Fitting a helical minibinder to an ArsR family regulator

A protein surface that mixes oily and charged side chains sets a binder two tasks at once. Covering hydrocarbon is generally favorable, but any charge stripped of water along the way needs a new partner. The site considered here, on a predicted ArsR family transcriptional regulator from Chloroflexota, poses that problem with leucines and aromatic rings alongside several glutamates.

The target sequence, possibly one domain of the protein: MSQTRQQILQRLKERGRMTAAQLAEELGLTPVTVHYHLNILQRQGLVDAQVERRGVGRPRLVFFLREEALSQFPQGYHRLAARLLNELKSRLPEEEIHRLFIAMAQEIAVEHGERVRACRTLEEKLEALVELLGEEGFLARWERLGNELRLHQYNCPYNYVVHHHPEVCDLDRTLIALTLEADVERSSCILSGDLCCTFIIRTAAPSSVSFQREEPSYPSAA

The starting 64-residue minibinder: MTKEERMAVDAEWMRSPRRLLRRAQRNHAKDHNRENQIAFMFYIRLSKQILWELEARKRRLEAQ

Here is the predicted structure of the unmutated complex.
Amino acid sequence: MSQTRQQILQRLKERGRMTAAQLAEELGLTPVTVHYHLNILQRQGLVDAQVERRGVGRPRLVFFLREEALSQFPQGYHRLAARLLNELKSRLPEEEIHRLFIAMAQEIAVEHGERVRACRTLEEKLEALVELLGEEGFLARWERLGNELRLHQYNCPYNYVVHHHPEVCDLDRTLIALTLEADVERSSCILSGDLCCTFIIRTAAPSSVSFQREEPSYPSAA
Amino acid sequence: MTKEERMAVDAEWMRSPRRLLRRAQRNHAKDHNRENQIAFMFYIRLSKQILWELEARKRRLEAQ
Repeated sequence: MSQTRQQILQRLKERGRMTAAQLAEELGLTPVTVHYHLNILQRQGLVDAQVERRGVGRPRLVFFLREEALSQFPQGYHRLAARLLNELKSRLPEEEIHRLFIAMAQEIAVEHGERVRACRTLEEKLEALVELLGEEGFLARWERLGNELRLHQYNCPYNYVVHHHPEVCDLDRTLIALTLEADVERSSCILSGDLCCTFIIRTAAPSSVSFQREEPSYPSAA
Repeated sequence: MTKEERMAVDAEWMRSPRRLLRRAQRNHAKDHNRENQIAFMFYIRLSKQILWELEARKRRLEAQ
């Protein structure tokens, strides 16, 4: 897409509705040049036009973004989130920033709570968790190694934000821990140059049940 | 900083996240790009938590 057409789309996003003359003035172009580009954008289905009557003057043609044009704008929300976090860090102590991400994880866990609570086993919870993480943008897999369970995340959907604000990693760790109701420790991290983020999930190991010669309240095998 | 000064700073700061949150919520329903939807949801959740915290601070300051 040409630089001029990108600038037209950006102005329409920022200001909503503009005439070709208003666009020409802001961009330093002739109205003829602006009309040329608006025509292309209209044929692409990104811009539309409407006749607008203002008082007793002649009606004028105003241009605006069609809904379909919103997907033409790149990942600006990650940049907005990073800027918002910069502003928060100037106003709030670090502990409160971590608490915000813990609260976000709690919100996500609640949104998925019925699906996870329906799970009977930890392995079923892990399958549900991998699906939940997929819906949140993570590519994740799990495996059992002895009495440990491991969860691997091969990407971070918050990539831009997490490089500037590593506290975002509290979000996924907390979500994993809340969903599994288990202790979770990160053992590798994409931010440190590893292939993936790996979480070790510690469960009561079957081998932690030992033979006891004493007479406990609970049965044990000898 | 005085109670009134802190409340004024918080109120000004909340004005931008509220406006951006409302705009993002309107745009989210229209965006079919999965990466943008994930970014919208992250931004929406973050903004809601910030607004919740600022409202709680406001109530604590008003109770003093």

All structures and effects on binding below are a prediction model's presumably reasonable guesses, and none was measured.

The binder's second helix supplied most of the starting interface, with F42, L46 and I50 against hydrophobic target residues and R45 paired with glutamates. Each mutant was made from, and compared with, the best design up to that point, called the reference.

Scoring R34E with F40L suggested much poorer binding to the target. In the reference, these second-helix residues had separate jobs: R34 hydrogen-bonded to the backbone of target G134, and F40 rested on target Y77. The mutant could not be placed reliably. Glutamate cannot donate a hydrogen bond as arginine does and may have been repelled by nearby target E135, but this comparison did not separate the edits. Both were dropped.

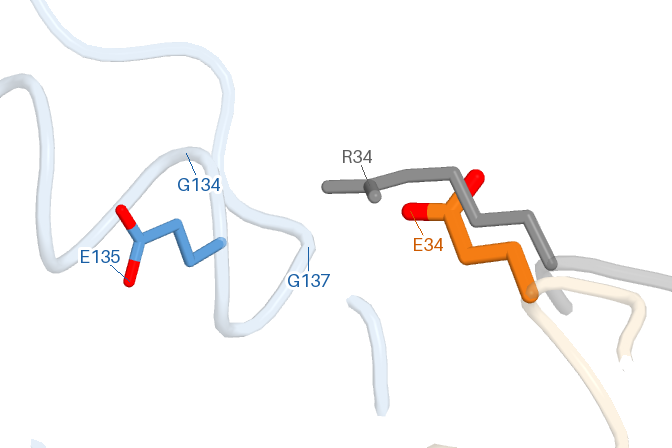
R34E laid onto the earlier pose, with the old side chain in gray, the new one in orange and target G134, E135 and G137 in blue. Each close-up shows one of several predicted models, with close polar atoms joined by dashes; the description keeps to bonds found in a majority of the models.

Following E53Y, the complex showed improved predicted binding. Late in the second helix, E53 had sat close to the like charge of target E96. Tyrosine removed that charge and lay against target L92 and Y218, so both lower repulsion and better packing probably helped. The pose also shifted, bringing binder W13 against target E87 and binder Q49 against target M104. This mutant became the reference.

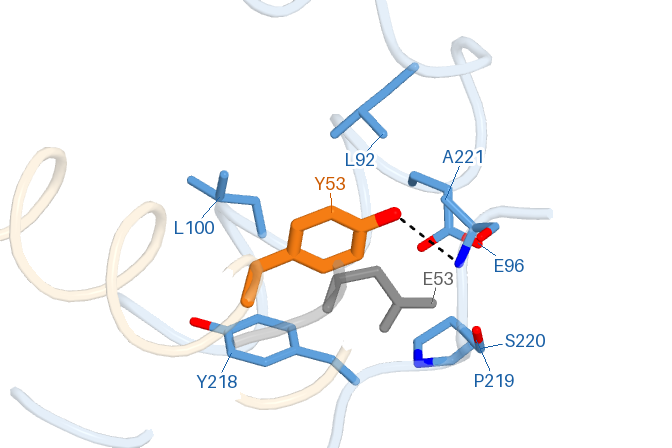
E53Y with target L92, E96, L100 and Y218.

The mutant carrying R19K and Q49E was predicted to bind more weakly than the reference. Binder position 19, in the first helix, had little contact to lose. Binder Q49, however, had hydrogen-bonded to target E107, and glutamate turned that pairing into a meeting of like charges. Binder R45 also lost its salt bridge to target E111. New contacts with the target's tail, including a salt bridge from binder E49 to R213, apparently did not compensate, and neither edit was kept.

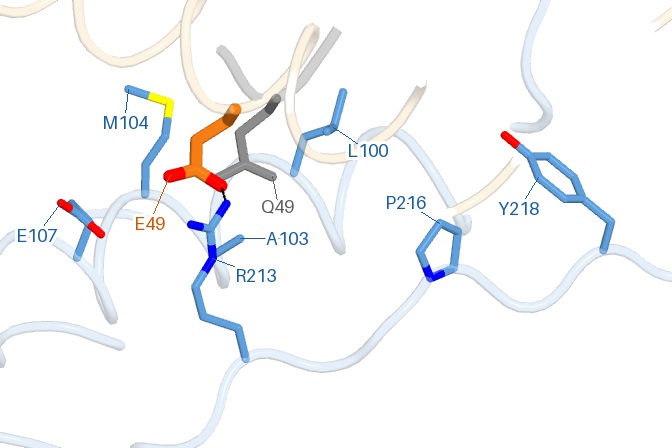
Q49E with target A103, M104, E107 and R213.

For R45W with Y53M, the calculation suggested far poorer binding, and the reference stood. Binder R45 had lain along target I108 while forming salt bridges with E111 and E136. Tryptophan cannot balance those charges, and methionine removed the ring that had touched target L92. Either loss could have mattered, and there was no trustworthy pose to decide between them.

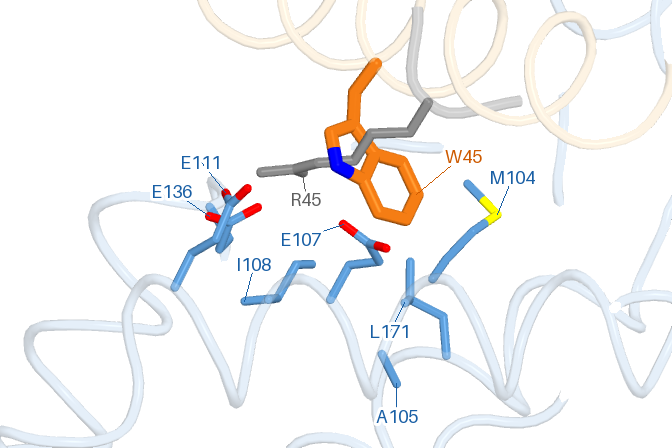
R45W with target M104, I108, E111 and E136.

After R45V and S47E, modelled binding was severely impaired, with no dependable pose. Valine also gave up the salt bridges of binder R45, while glutamate put a charge where binder S47 had grazed target L84. The shared loss of arginine in this mutant and the previous one suggested that its charge mattered, though it was never changed alone. These edits were discarded.

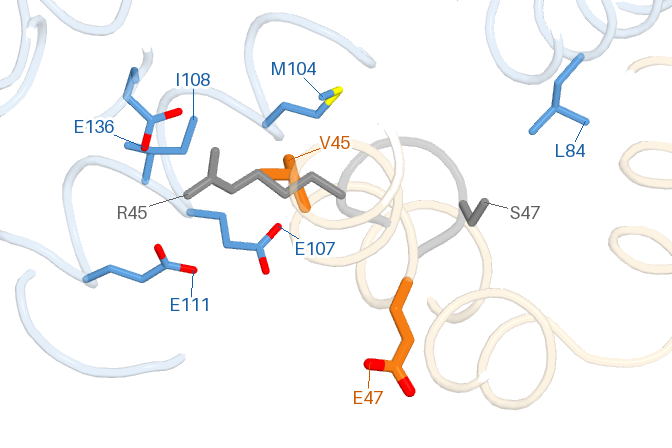
R45V and S47E laid onto the earlier pose, with target L84, I108, E111 and E136.

Against the reference, the A39W mutant was expected to bind tighter. The small alanine on the second helix had reached target Y77 and H78. Tryptophan kept those neighbors and extended to A81, Y158, Y160 and V161, although binder F42 lost touch with target V161. The broad ring probably covered surface that alanine had left open, and the edit was carried forward.

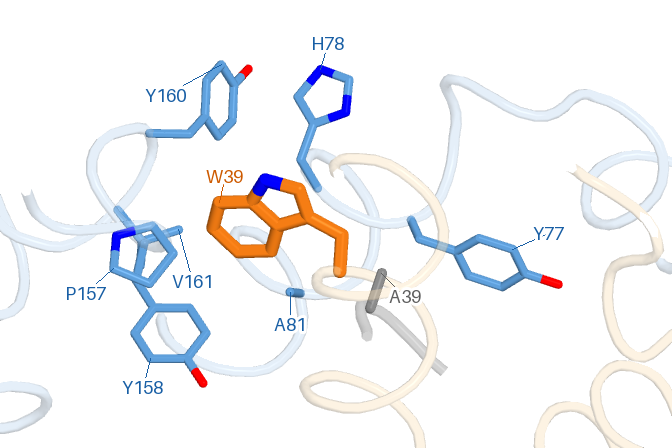
A39W with target Y77, H78, A81, Y158, Y160 and V161.

Scoring R23F with F40L suggested better binding, and both joined the reference. On the first helix, R23 had touched target E68, whereas F23 found no lasting partner. Binder L40 retained the contact with target Y77, which binder N36 now also reached. These small changes did not clearly explain the gain. Still, leucine was evidently acceptable at position 40, making R34E the likelier cause of the first mutant's decline.

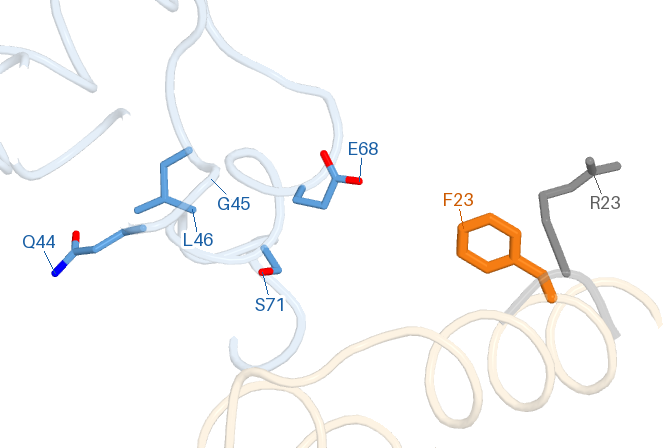
R23F with target Q44, L46, E68 and S71.

Following F42Y and I50N, the complex showed greatly impaired predicted binding and had no reliable arrangement. Binder F42 had nestled among target A81, L85, F101, M104, Y158 and V168, and binder I50 had covered target L84 and L88. Both edits put polar groups into oily surroundings, where they would probably shed water without finding hydrogen bonds. Neither was retained.

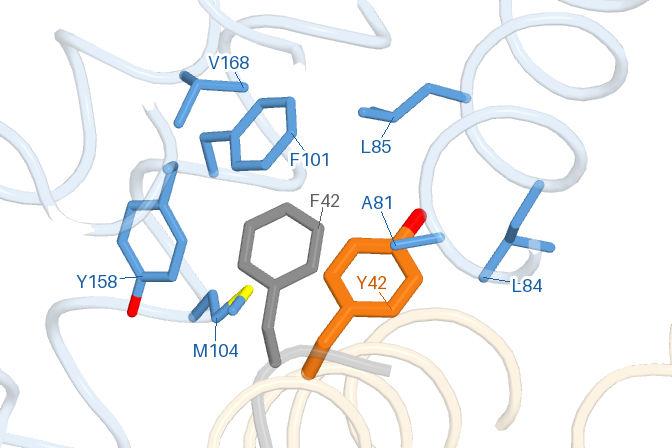
F42Y laid onto the earlier pose, with target A81, L85, F101, M104, Y158 and V168.

The mutant combining W13F and W52K was computed to bind tighter, and it became the reference. On the first helix, F13 stayed against target E87, L88 and R91 but lacked tryptophan's hydrogen bond to E87 and its reach to L92. Binder W52 had only brushed the target, and K52 made no consistent contact. Elsewhere, binder F23 met target S71 and binder E35 hydrogen-bonded to target H78. The benefit may have been indirect and could not be assigned to either edit.

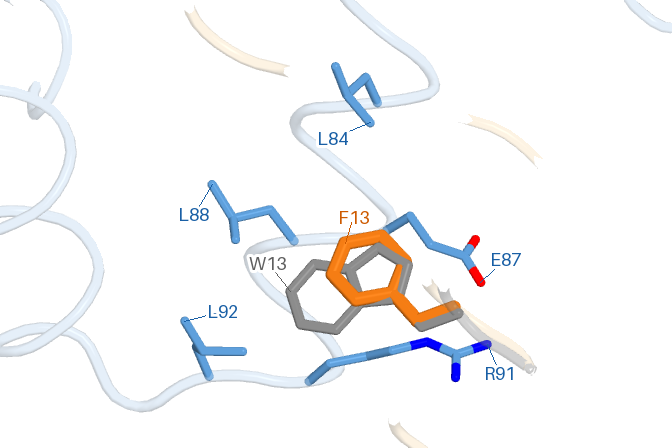
W13F with target E87, L88, R91 and L92, the old binder laid onto the new pose.

Evaluating F13L alone suggested poorer binding. Leucine did not maintain the ring's contacts with target E87, L88 and R91. Further along the same helix, binder L20 left target E67 and binder N27 lost its hydrogen bond to target Y77. Being hydrophobic was apparently not enough at position 13, where the reach of a flat ring may have helped seat the helix. Phenylalanine stayed.

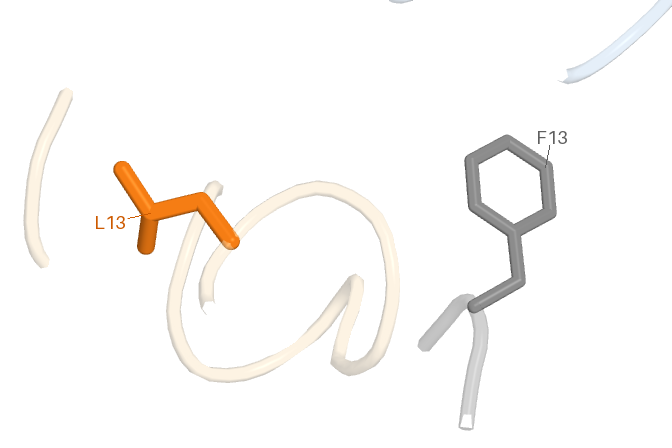
F13L, the old binder laid onto the new pose, with no target residue close enough to draw.

With E35R, F42M, L46P and Y53L together, modelled binding fell sharply, and all were rejected. No credible pose emerged. Binder L46 had contacted target L84, L85, F101 and M104, and proline was an obvious suspect because it interrupts a helix's backbone hydrogen bonds. Yet the mutant also replaced the glutamate bonded to target H78 and the rings at binder positions 42 and 53, so the cause remained uncertain.

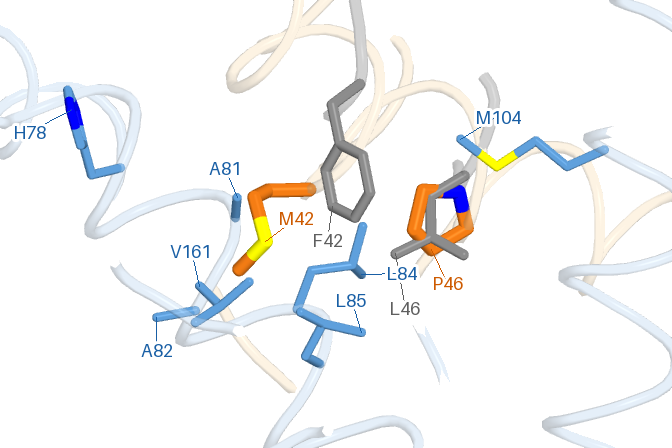
F42M and L46P laid onto the earlier pose, with target A81, L84, L85 and M104.

The mutant with W39I and S47N was predicted to bind about as well as the reference, which was kept. Binder I39 touched target Y77 and H78 without tryptophan's wider reach, and position 47 still only skimmed target L84. Binder I38 gained target P157, while binder E35 and F42 lost target H78 and L85, respectively. The contacts did not explain the even result, which argued against tryptophan being indispensable.

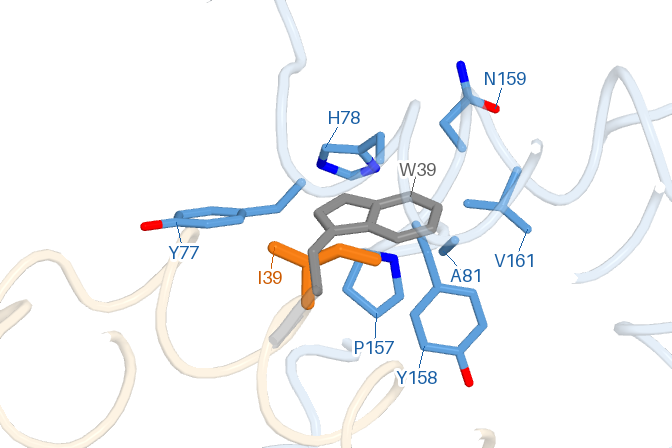
W39I with target Y77, H78, A81, P157 and Y158.

Scoring V9A, F13W, P17L and Y43L as a set suggested better binding. Binder W13 regained its hydrogen bond to target E87 and its contact with L92, while binder position 9 lost a backbone hydrogen bond to target R91. Binder L17 lightly touched target L84, and binder L43 sat against target L80 and A81 where tyrosine had met L80 and L84. Binder L20 moved from target E67 to L80 and L84, binder F23 reached target Y77, and binder R19 left target R66 and E68. Removing proline may have let the first helix settle onto hydrophobic surface, but no edit was isolated. The whole set entered the reference.

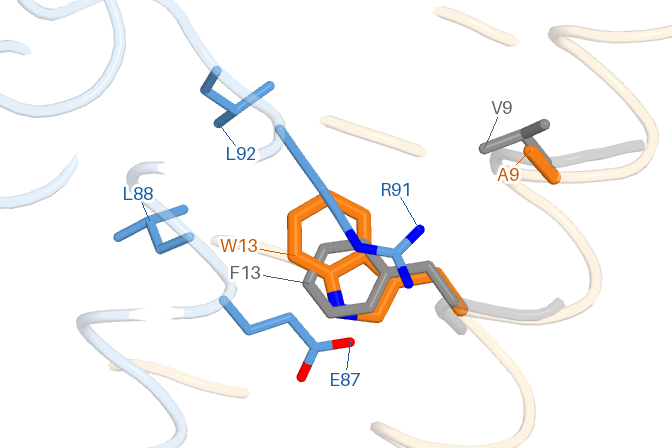
F13W and V9A with target E87, L88, R91 and L92, the old binder laid onto the new pose.

Following R6Q, A9V, W13F and L43I, predicted binding was essentially unchanged, and so was the reference. Binder positions 6 and 9 had little or no contact in either form, and I43 covered target L80 and A81 just as the similarly sized leucine had. Binder F13 kept target E87 and R91 but lost L88, L92 and the hydrogen bond, suggesting that the smaller ring could suffice.

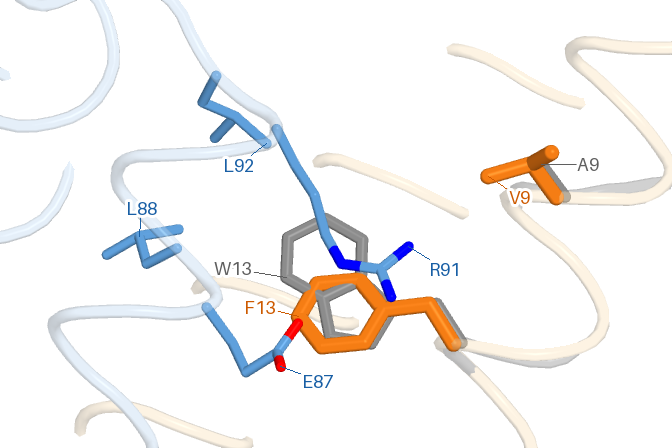
W13F and A9V with target E87, L88, R91 and L92.

The mutant pairing W13F with N33H was expected to bind about the same as the reference and was not adopted. Binder F13 again gave up the hydrogen bond, this time resting on target L84, E87 and R91. In the binder's loop, H33 lay against target Q72, F73 and P74, which asparagine had scarcely reached. Binder K52 lost a salt bridge it had by then formed with target E107. These gains and losses may have cancelled, or each may have been minor.

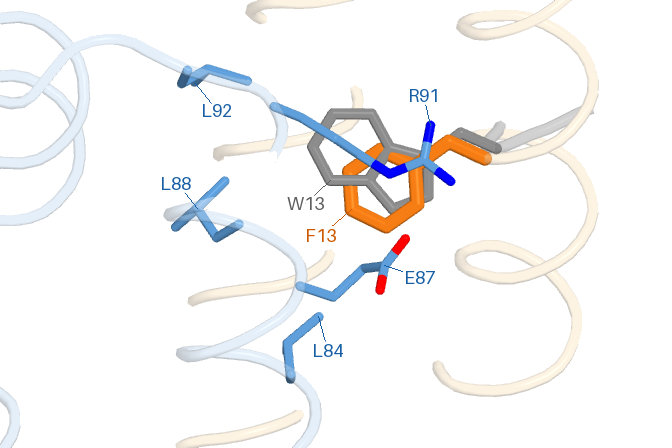
W13F with target L84, E87, L88, R91 and L92.

The best design overall carried V9A, P17L, R23F, A39W, F40L, Y43L, W52K and E53Y. It had a confidently modelled interface and was predicted to bind far better than the start.

Its sequence: MTKEERMAADAEWMRSLRRLLRFAQRNHAKDHNRENQIWLMFLIRLSKQILKYLEARKRRLEAQ

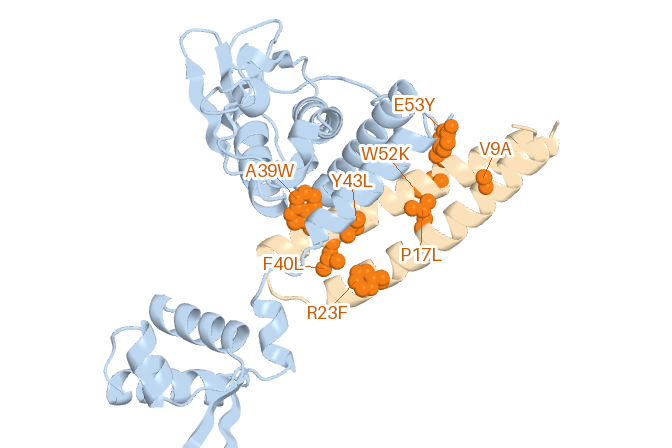
The whole final complex, with the target in pale blue, the binder in pale orange and side chains that differ from the start as orange spheres.

For this target, the predictions favored a continuous hydrophobic face on the binder's second helix, with F42, L46 and I50 covering the patch around target L84, L85, L88, F101 and M104. Tryptophan outdid alanine at binder position 39, though isoleucine held level in a paired mutant, and either leucine or isoleucine suited position 43. On the first helix, they favored an aromatic ring at position 13 against target E87 and R91, accompanied in the best design by hydrophobic L20 and F23.

Around that core, the favored side chains complemented the target's polar groups: arginine at binder position 45 for target E111 and E136, glutamine at 49 for target E107, arginine at 34 for the backbone of target G134, and uncharged tyrosine at 53 beside target L92 and E96. With the caution that most evidence came from combined edits, the predictions argued against placing acids near the target's glutamates, adding polar groups to the oily core, or putting proline in the main binding helix.